Nanobody design against a Lactobacillus DUF2922 protein

Target, a DUF2922 domain-containing protein from Lactobacillus (possibly a single domain of it): MAETTKALKLTFTNSEGKKSSLTLSKVAKDLTPEIIGQAMEKISQANVFNKEGKDLYISPQGAVYIERTVTDAYTNPEAKDDKQD

Starting nanobody, numbered sequentially along the chain: EVQLQASGGGLVQAGGSLRLSCAASGRTSSIFAMAWFRQAPGKEREFVTAINDLFDVISYTDSVKGRFTISRDNAKNTVYLEMNSLKPEDTAVYYCATDGGKVVTDLYDESEYNYWGQGTQVTVSS

Co-folded model of the target and the binder:
């Protein structure tokens, strides 16, 4: 079975002038650049995300989608542990 | 810190309507998502609907689509849930919740919401 997941990675400059990223795996896929940019500005303007004395998401830098495909190479046909859900 | 006040619950006959309100106060500039969850007696709390202003997304659980409508009045920091065509299965305590300083990435996951209201009882009689 092949599964492809798509995550959105938002990159900001933090209060130390270094990059901090926020990865969103459960948001709507294929957001427009306009919506992504507006979301990043809302995050920066709120300025409520802090870790170890650093404000993490001060200035938007950019965003990328990251796609990951997991393809089954082998499944034991006698596997019997089906405790799911 | 955010405080949420849910109101508008009550007793209604099947087929009736109610409007719930969730008013936010405190540090409301950190609110991007607001959601409604419900808990029926003896059941796990479940997702009903959410509005995420960060991405302009509204989501509903399947059982309420077409019957419930979520809306937001940002000027009043208030979210509304219009509930129409109510069924006895909708009987529950309805809780509102918000992210308050955290970006919600899974609207359905109650653990992603930091602040919760006290709940308001909705009872739908047959």
């Amino acid at each position: 079975m092949a599964e492809t997941t798509k995550a959105l990675k938002l990159t900001f400059t933090n209060s130390e002038g270094k990059k901090s990223s926020l990865t969103l795996s459960k948001v709507a896929k294929d957001l427009t650049p306009e919506i992504i940019g507006q979301a990043m500005e809302k995050i920066s303007q709120a300025n409520v995300f802090n870790k170890e004395g650093k404000d993490l998401y001060i200035s938007p830098q950019g965003a990328v989608y990251i796609e990951r495909t997991v393809t089954d190479a082998y499944t034991n046909p006698e596997a019997k542990d089906d405790k799911q859900d | 810190e955010v405080q949420l006040q849910a109101s508008g619950g009550g007793l209604v006959q099947a087929g009736g309507s109610l409007r719930l309100s969730c008013a936010a106060s405190g540090r409301t500039s950190s609110i991007f998502a607001m959601a409604w969850f419900r808990q029926a007696p003896g059941k796990e709390r479940e997702f009903v609907t959410a509005i995420n202003d960060l991405f302009d997304v509204i989501s509903y659980t399947d059982s309420v689509k077409g019957r419930f409508t979520i809306s937001r009045d940002n000027a009043k920091n208030t979210v509304y849930l219009e509930m129409n065509s109510l069924k006895p299965e909708d009987t529950a305590v309805y809780y509102c919740a918000t992210d308050g300083g955290k970006v919600v990435t899974d609207l359905y996951d109650e653990s992603e919401y930091n602040y919760w209201g006290q709940g308001t009882q909705v009872t739908v009689s047959s």

All structures and outcomes here are computed predictions, and none comes from an experiment.

1. Q: What does F32L+G101R+V103F do to the starting nanobody?

A: It is expected to hurt, so the starting design remains the current lead. In that design, CDR1's F32 rests against target K42, A46 and F49. In CDR3, G101 grazes target V48 and F49, while V103 meets target L22, I43 and F49. The variant has no reliable binding pose. Shrinking one side chain and enlarging its neighbors may spoil the fit around F49.

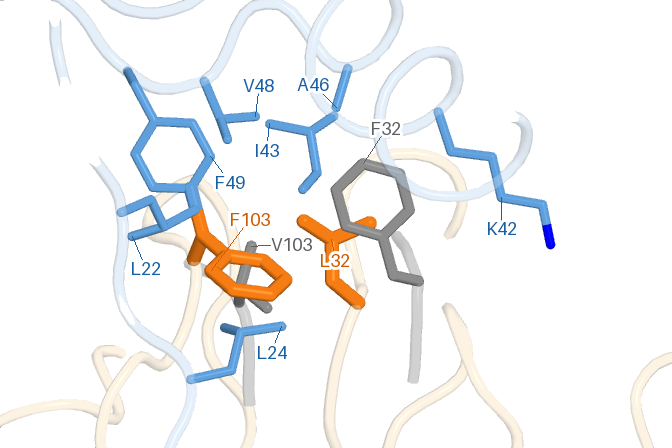
Binder V103F and F32L near target L22, I43, A46 and F49, with old side chains gray, new ones orange and target residues blue. Only one of the repeated predictions is pictured each time, with dashes for its possible hydrogen bonds; the discussion ignores those that don't recur across predictions.

2. Q: How does T105D in CDR3 fare?

A: It is expected to enhance affinity greatly and becomes the current lead. T105 lay against target L24. D105 keeps that contact, reaches target S25 and K26, and hydrogen-bonds to their backbone and to the S25 side chain. Binder V103 also gains L24. A carboxylate is a good hydrogen-bond acceptor, which probably suits the exposed donors where the target's strand becomes a loop.

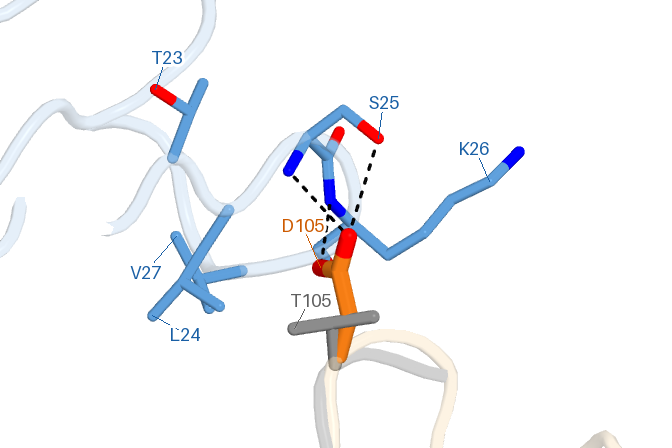
Binder T105D beside target L24, S25, K26 and V27.

3. Q: What follows from L54Y+D105N+D106N?

A: The combination is predicted to be very damaging. In the lead, CDR2's L54 sits on the target helix at A39, K42 and I43, while D105 and D106 both touch target K26. No dependable pose remains. The amides remove negative charge beside a lysine, and tyrosine may crowd the helix, but these effects cannot be separated.

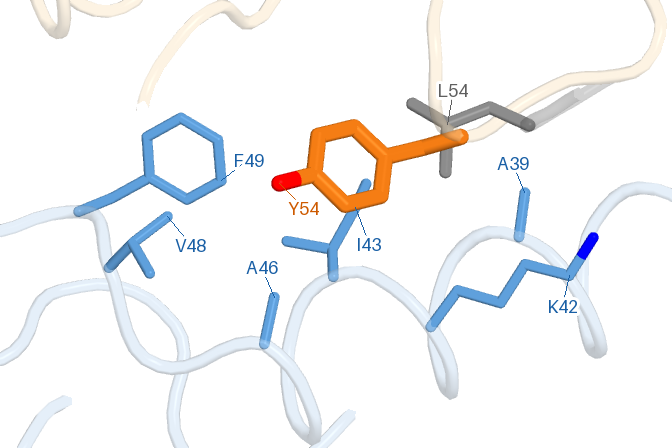
Binder L54Y near target A39, K42 and I43.

4. Q: How does D53S+F55D in CDR2 compare with the lead?

A: It is computed to be highly unfavorable, with no trustworthy pose. Binder D53 hydrogen-bonded to target K42 through its own backbone, which serine could also do. F55 covered target L24, V27, L31, I35 and A39. Putting a charge on that hydrophobic patch is the likelier problem.

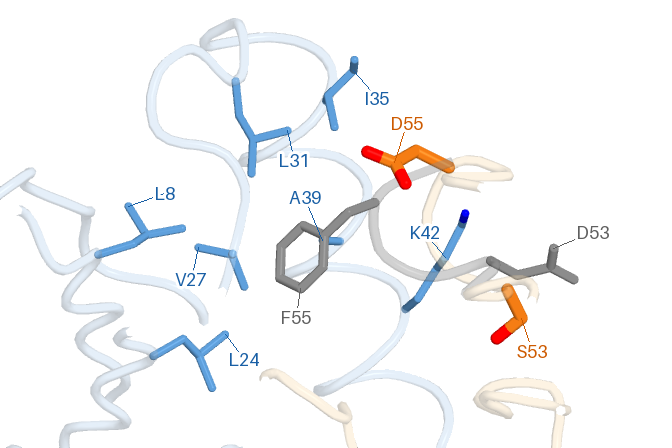
Binder F55D and D53S overlaid on the lead's pose, near target L24, V27, L31, A39 and K42.

5. Q: What is the effect of F32E+D53Q?

A: The pair is expected to reduce affinity. E32 holds none of F32's contacts with target K42, A46 and F49, and Q53 only brushes K42 where D53 made a backbone hydrogen bond. Binder N52, V57 and D105 gain contacts with target V27, but these apparently do not make up for the losses.

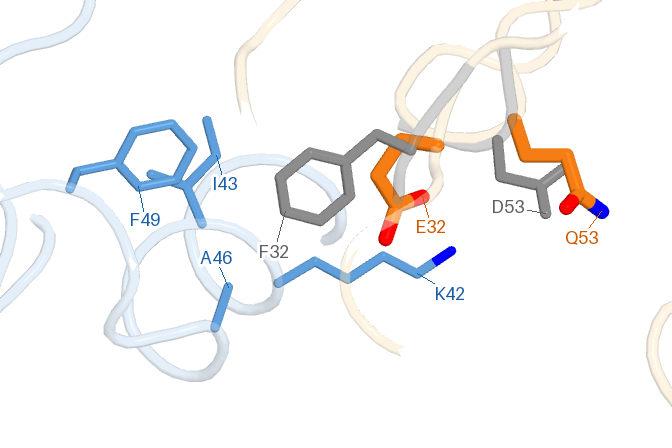
Binder F32E and D53Q near target K42, I43, A46 and F49.

6. Q: What happens with L54R+F55R+D56T in CDR2?

A: This variant is expected to hurt badly, and it cannot be placed on the target with confidence. D56 had only a marginal contact with target K42, but L54 and F55 formed CDR2's hydrophobic contact surface. Arginines there would bring positive charge onto nonpolar residues and close to K42, a plausible cause.

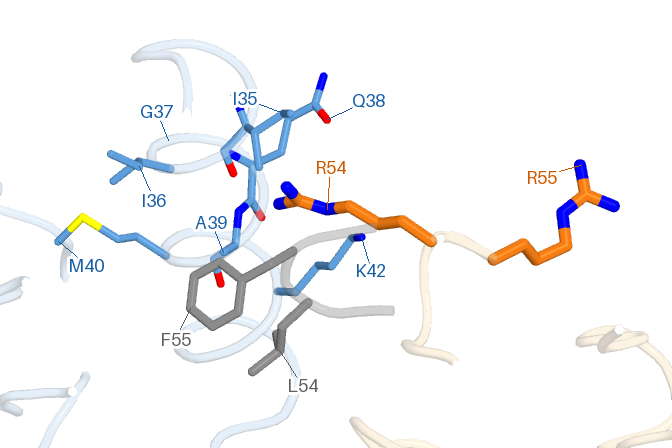
Binder F55R and L54R overlaid on the lead's pose, near target I35, A39 and K42.

7. Q: Where does V103Y+D105Q leave the design?

A: It is computed to be unfavorable. Y103 keeps valine's contacts with target L22, I43 and F49 but loses L24. Q105 still bonds to the backbone of target S25, but not to its side chain or the K26 backbone. Binder F32 also comes off F49. The larger side chains seem to fit both sites less closely.

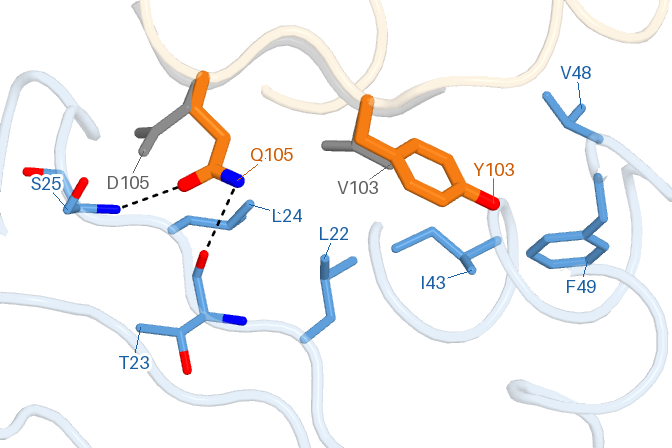
Binder D105Q and V103Y near target L22, L24, S25, I43 and F49.

8. Q: What does L54V do on its own?

A: It is predicted to be tolerated, with no clear gain, so the lead is unchanged. The shorter valine retains target A39 and I43 but misses K42, as does binder F32. Meanwhile binder R27 bonds to the backbone of target V48, and binder N52 and F55 reach target V27 and A28, respectively. The gains and losses may cancel.

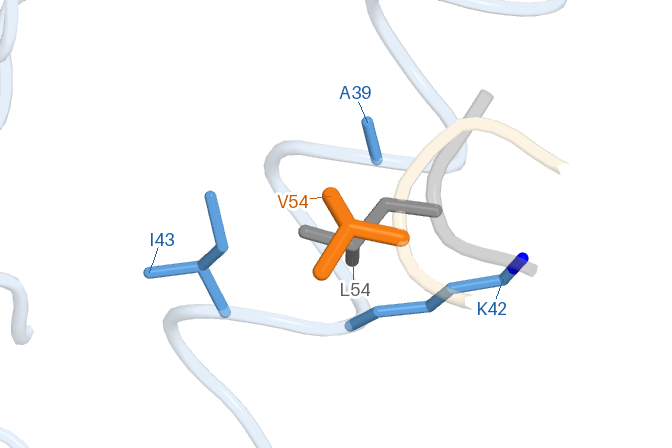
Binder L54V beside target A39, K42 and I43.

9. Q: What comes of F32L+D105W?

A: It is expected to reduce affinity sharply, and no credible pose emerges. Tryptophan is bulky and cannot accept the hydrogen bonds that D105 takes from target S25 and K26. Leucine also removes the ring that lay against target A46 and F49. Either replacement could contribute.

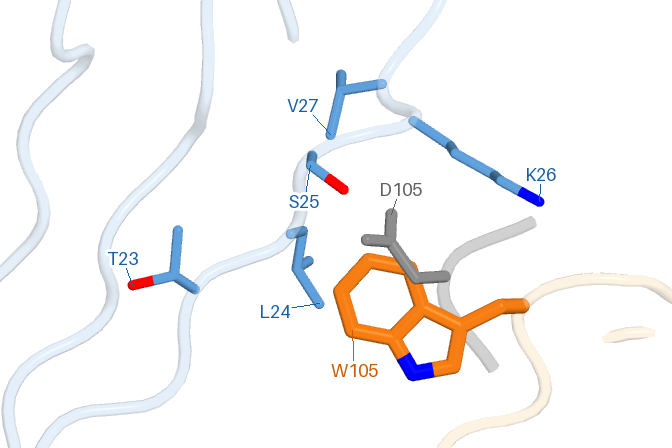
Binder D105W beside target L24, S25, K26 and V27.

10. Q: How does D53W+L54I+V103I fare?

A: The set is predicted to be advantageous and becomes the current lead. W53 preserves the backbone bond to target K42. I54 keeps leucine's helix contacts and adds its own backbone bond to K42, while I103 touches the same residues as valine. Binder F32 trades target K42 for V48, N52 gains target V27, and F55 gains A28. The isoleucines may fit slightly more snugly, though no replacement can be credited alone.

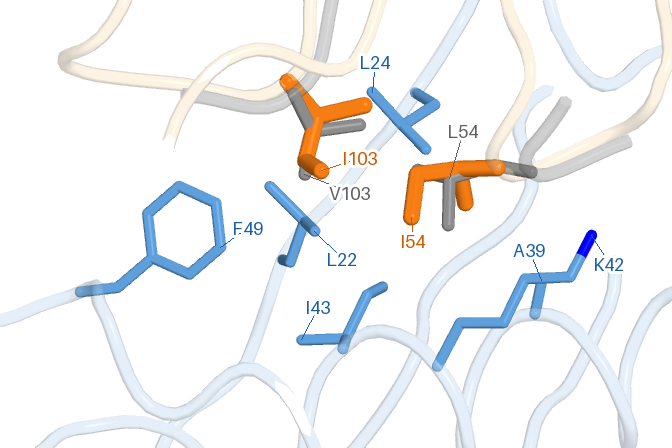
Binder V103I and L54I near target L22, L24, A39, K42, I43 and F49.

11. Q: What is the effect of Y108G in CDR3?

A: It is computed to be neutral and is not carried forward. Neither tyrosine nor glycine makes a lasting contact with the target here, which probably explains why removing so large a side chain matters little.

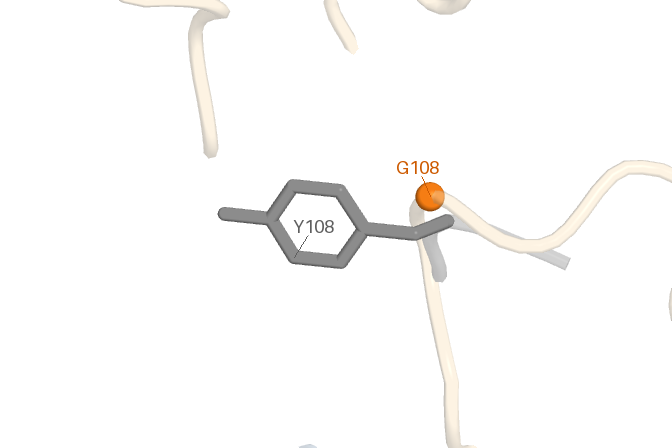
Binder Y108G, with no target residue near enough to be drawn.

12. Q: What does A33S+N52D do?

A: It is expected to help, and both replacements join the current lead. Position 33 in CDR1 has no stable target contact before or after. D52 in CDR2 touches target V27 just as N52 did, and binder S30 loosens from target V48. These contacts do not explain the gain.

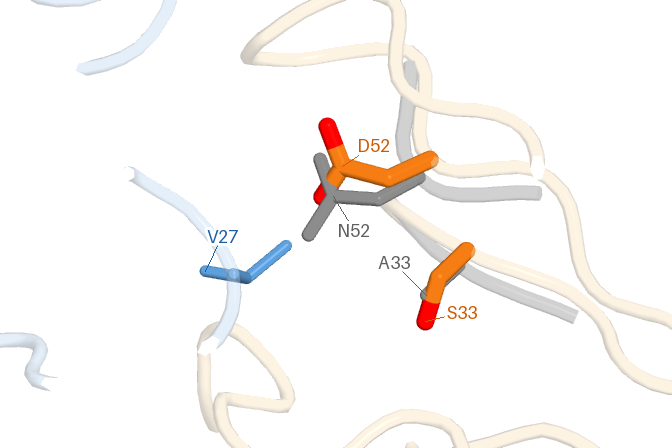
Binder N52D and A33S, with target V27.

13. Q: How does S30N+F32L+D105E compare?

A: It is predicted to be severely damaging, leaving no reliable pose. S30 only skimmed target V48, whereas F32 lay on A46, V48 and F49. In this lead, D105 hydrogen-bonds to the target backbone from S25 through V27. Glutamate keeps the charge but may be too long for that arrangement, although F32L, which also appeared in earlier unfavorable variants, could be responsible.

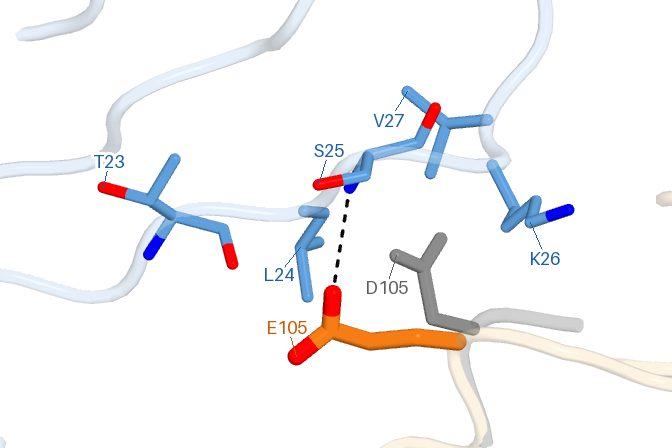
Binder D105E beside target L24, S25, K26 and V27.

14. Q: What follows from I54V+G101M+D105G?

A: The variant is expected to hurt. V54 keeps its backbone bond to target K42 but no longer lies against that residue, and M101, like glycine, scarcely reaches target F49. G105 loses aspartate's hydrogen bonds. Binder D106 gains a backbone bond to target S25 and F55 finds L8, but D52 and F55 leave V27, and F55 also leaves A28. Since valine was tolerated at 54 earlier, D105G is the stronger suspect.

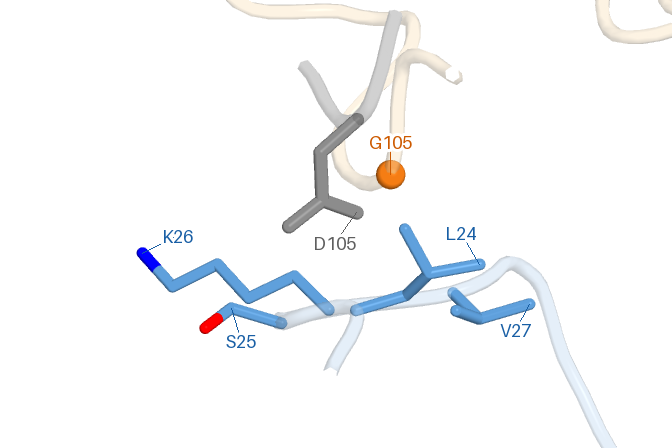
Binder D105G beside target L24, S25, K26 and V27.

15. Q: What happens with D56G+L107R?

A: The pair is computed to be unfavorable. G56 gives up the salt bridge that D56 makes with target K42 in this lead. In CDR3, R107 keeps leucine's contact with target V27 and adds a bond to its backbone. Binder S30 and I103 gain target V48 and L22, respectively, but CDR2 loosens: D52 leaves V27, F55 leaves A28, and I54 loses its bond to K42. That loosening may outweigh the gains.

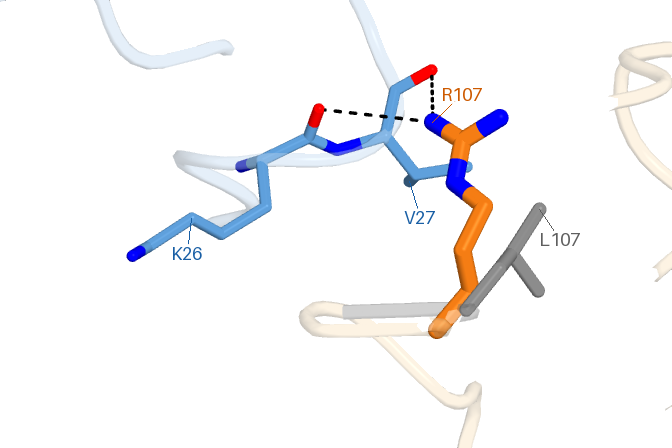
Binder L107R near target K26 and V27.

16. Q: What does F55S+D56E+V57A do to CDR2?

A: It is expected to reduce affinity greatly, and the pose becomes uncertain. Serine cannot cover F55's patch of target L24, V27, A28, L31 and A39, and alanine offers target V27 less surface than V57 did. Glutamate could in principle still pair with target K42, so lost hydrophobic contact is the likelier cause.

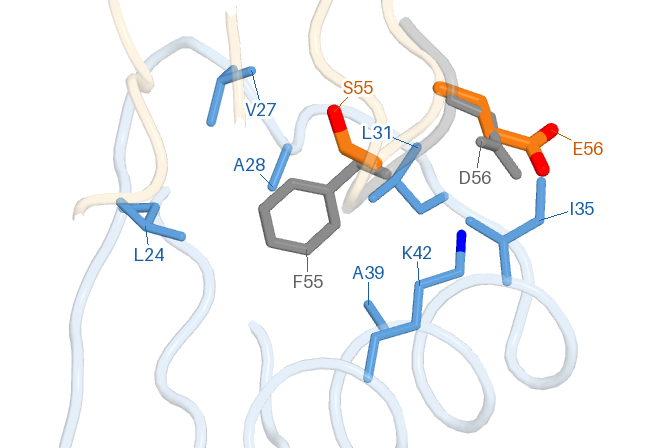
Binder F55S and D56E overlaid on the lead's pose, near target L24, V27, L31, A39 and K42.

17. Q: How does F55L+D105S+D106E fare?

A: It is predicted to be highly damaging, with no dependable pose. Leucine is hydrophobic but smaller than F55, serine lacks the carboxylate that D105 presents to target S25 and K26, and glutamate lengthens the side chain that forms a salt bridge with K26. Modest changes at several anchors may add up.

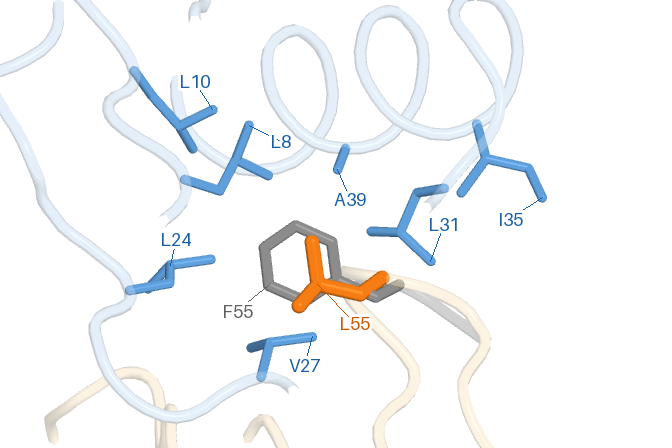
Binder F55L near target L8, L24, V27, L31 and A39.

18. Q: What is the effect of I103M alone?

A: It is expected to hurt, so isoleucine stays. I103 touches target L24, I43 and F49, whereas methionine keeps only F49. A compact, branched side chain appears to fill this space between strand and helix better than a flexible, unbranched one.

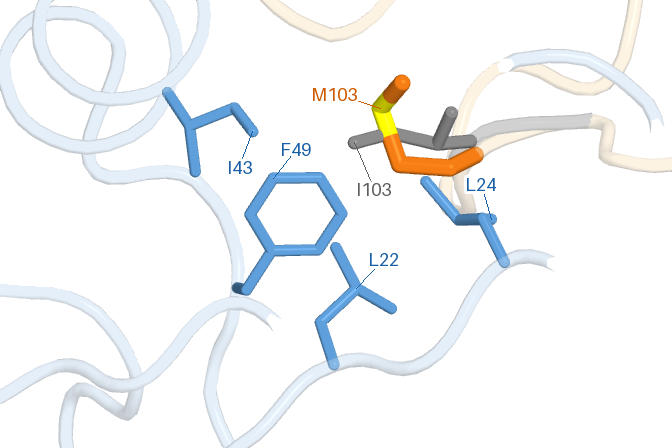
Binder I103M near target L22, L24, I43 and F49.

The best design overall is the lead from variant 12, carrying A33S+N52D+D53W+L54I+V103I+T105D. It has a confidently modelled interface and is predicted to bind far better than the starting nanobody.

Final sequence: EVQLQASGGGLVQAGGSLRLSCAASGRTSSIFSMAWFRQAPGKEREFVTAIDWIFDVISYTDSVKGRFTISRDNAKNTVYLEMNSLKPEDTAVYYCATDGGKIVDDLYDESEYNYWGQGTQVTVSS

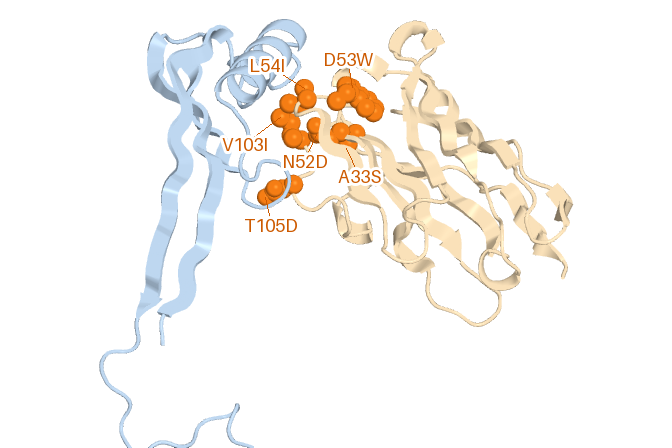
The final complex, with the target pale blue, the binder pale orange and side chains that differ from the start as orange spheres.

The predictions favor a binder that combines hydrophobic contact with well-placed acids. The clearest preference is aspartate at binder position 105, hydrogen-bonding to the target's S25 to V27 loop. Beside it, D106 pairs with target K26, while D56 pairs with target K42 on the helix.

Binder position 103 favors isoleucine or valine against target L24, I43 and F49. Position 54 favors a branched aliphatic residue on target A39 and I43, with the backbones of 53 and 54 bonding to K42. Phenylalanine is favored at 55, over target L24, V27, A28, L31 and A39, and at 32, against A46, V48 and F49, although both were only ever replaced alongside other changes. Binder D52, V57 and L107 surround target V27.

The predictions argue against methionine at 103 and, from combined replacements, against aromatic rings there, charges at 32, 54 or 55, a smaller residue at 55, and any departure from aspartate at 105.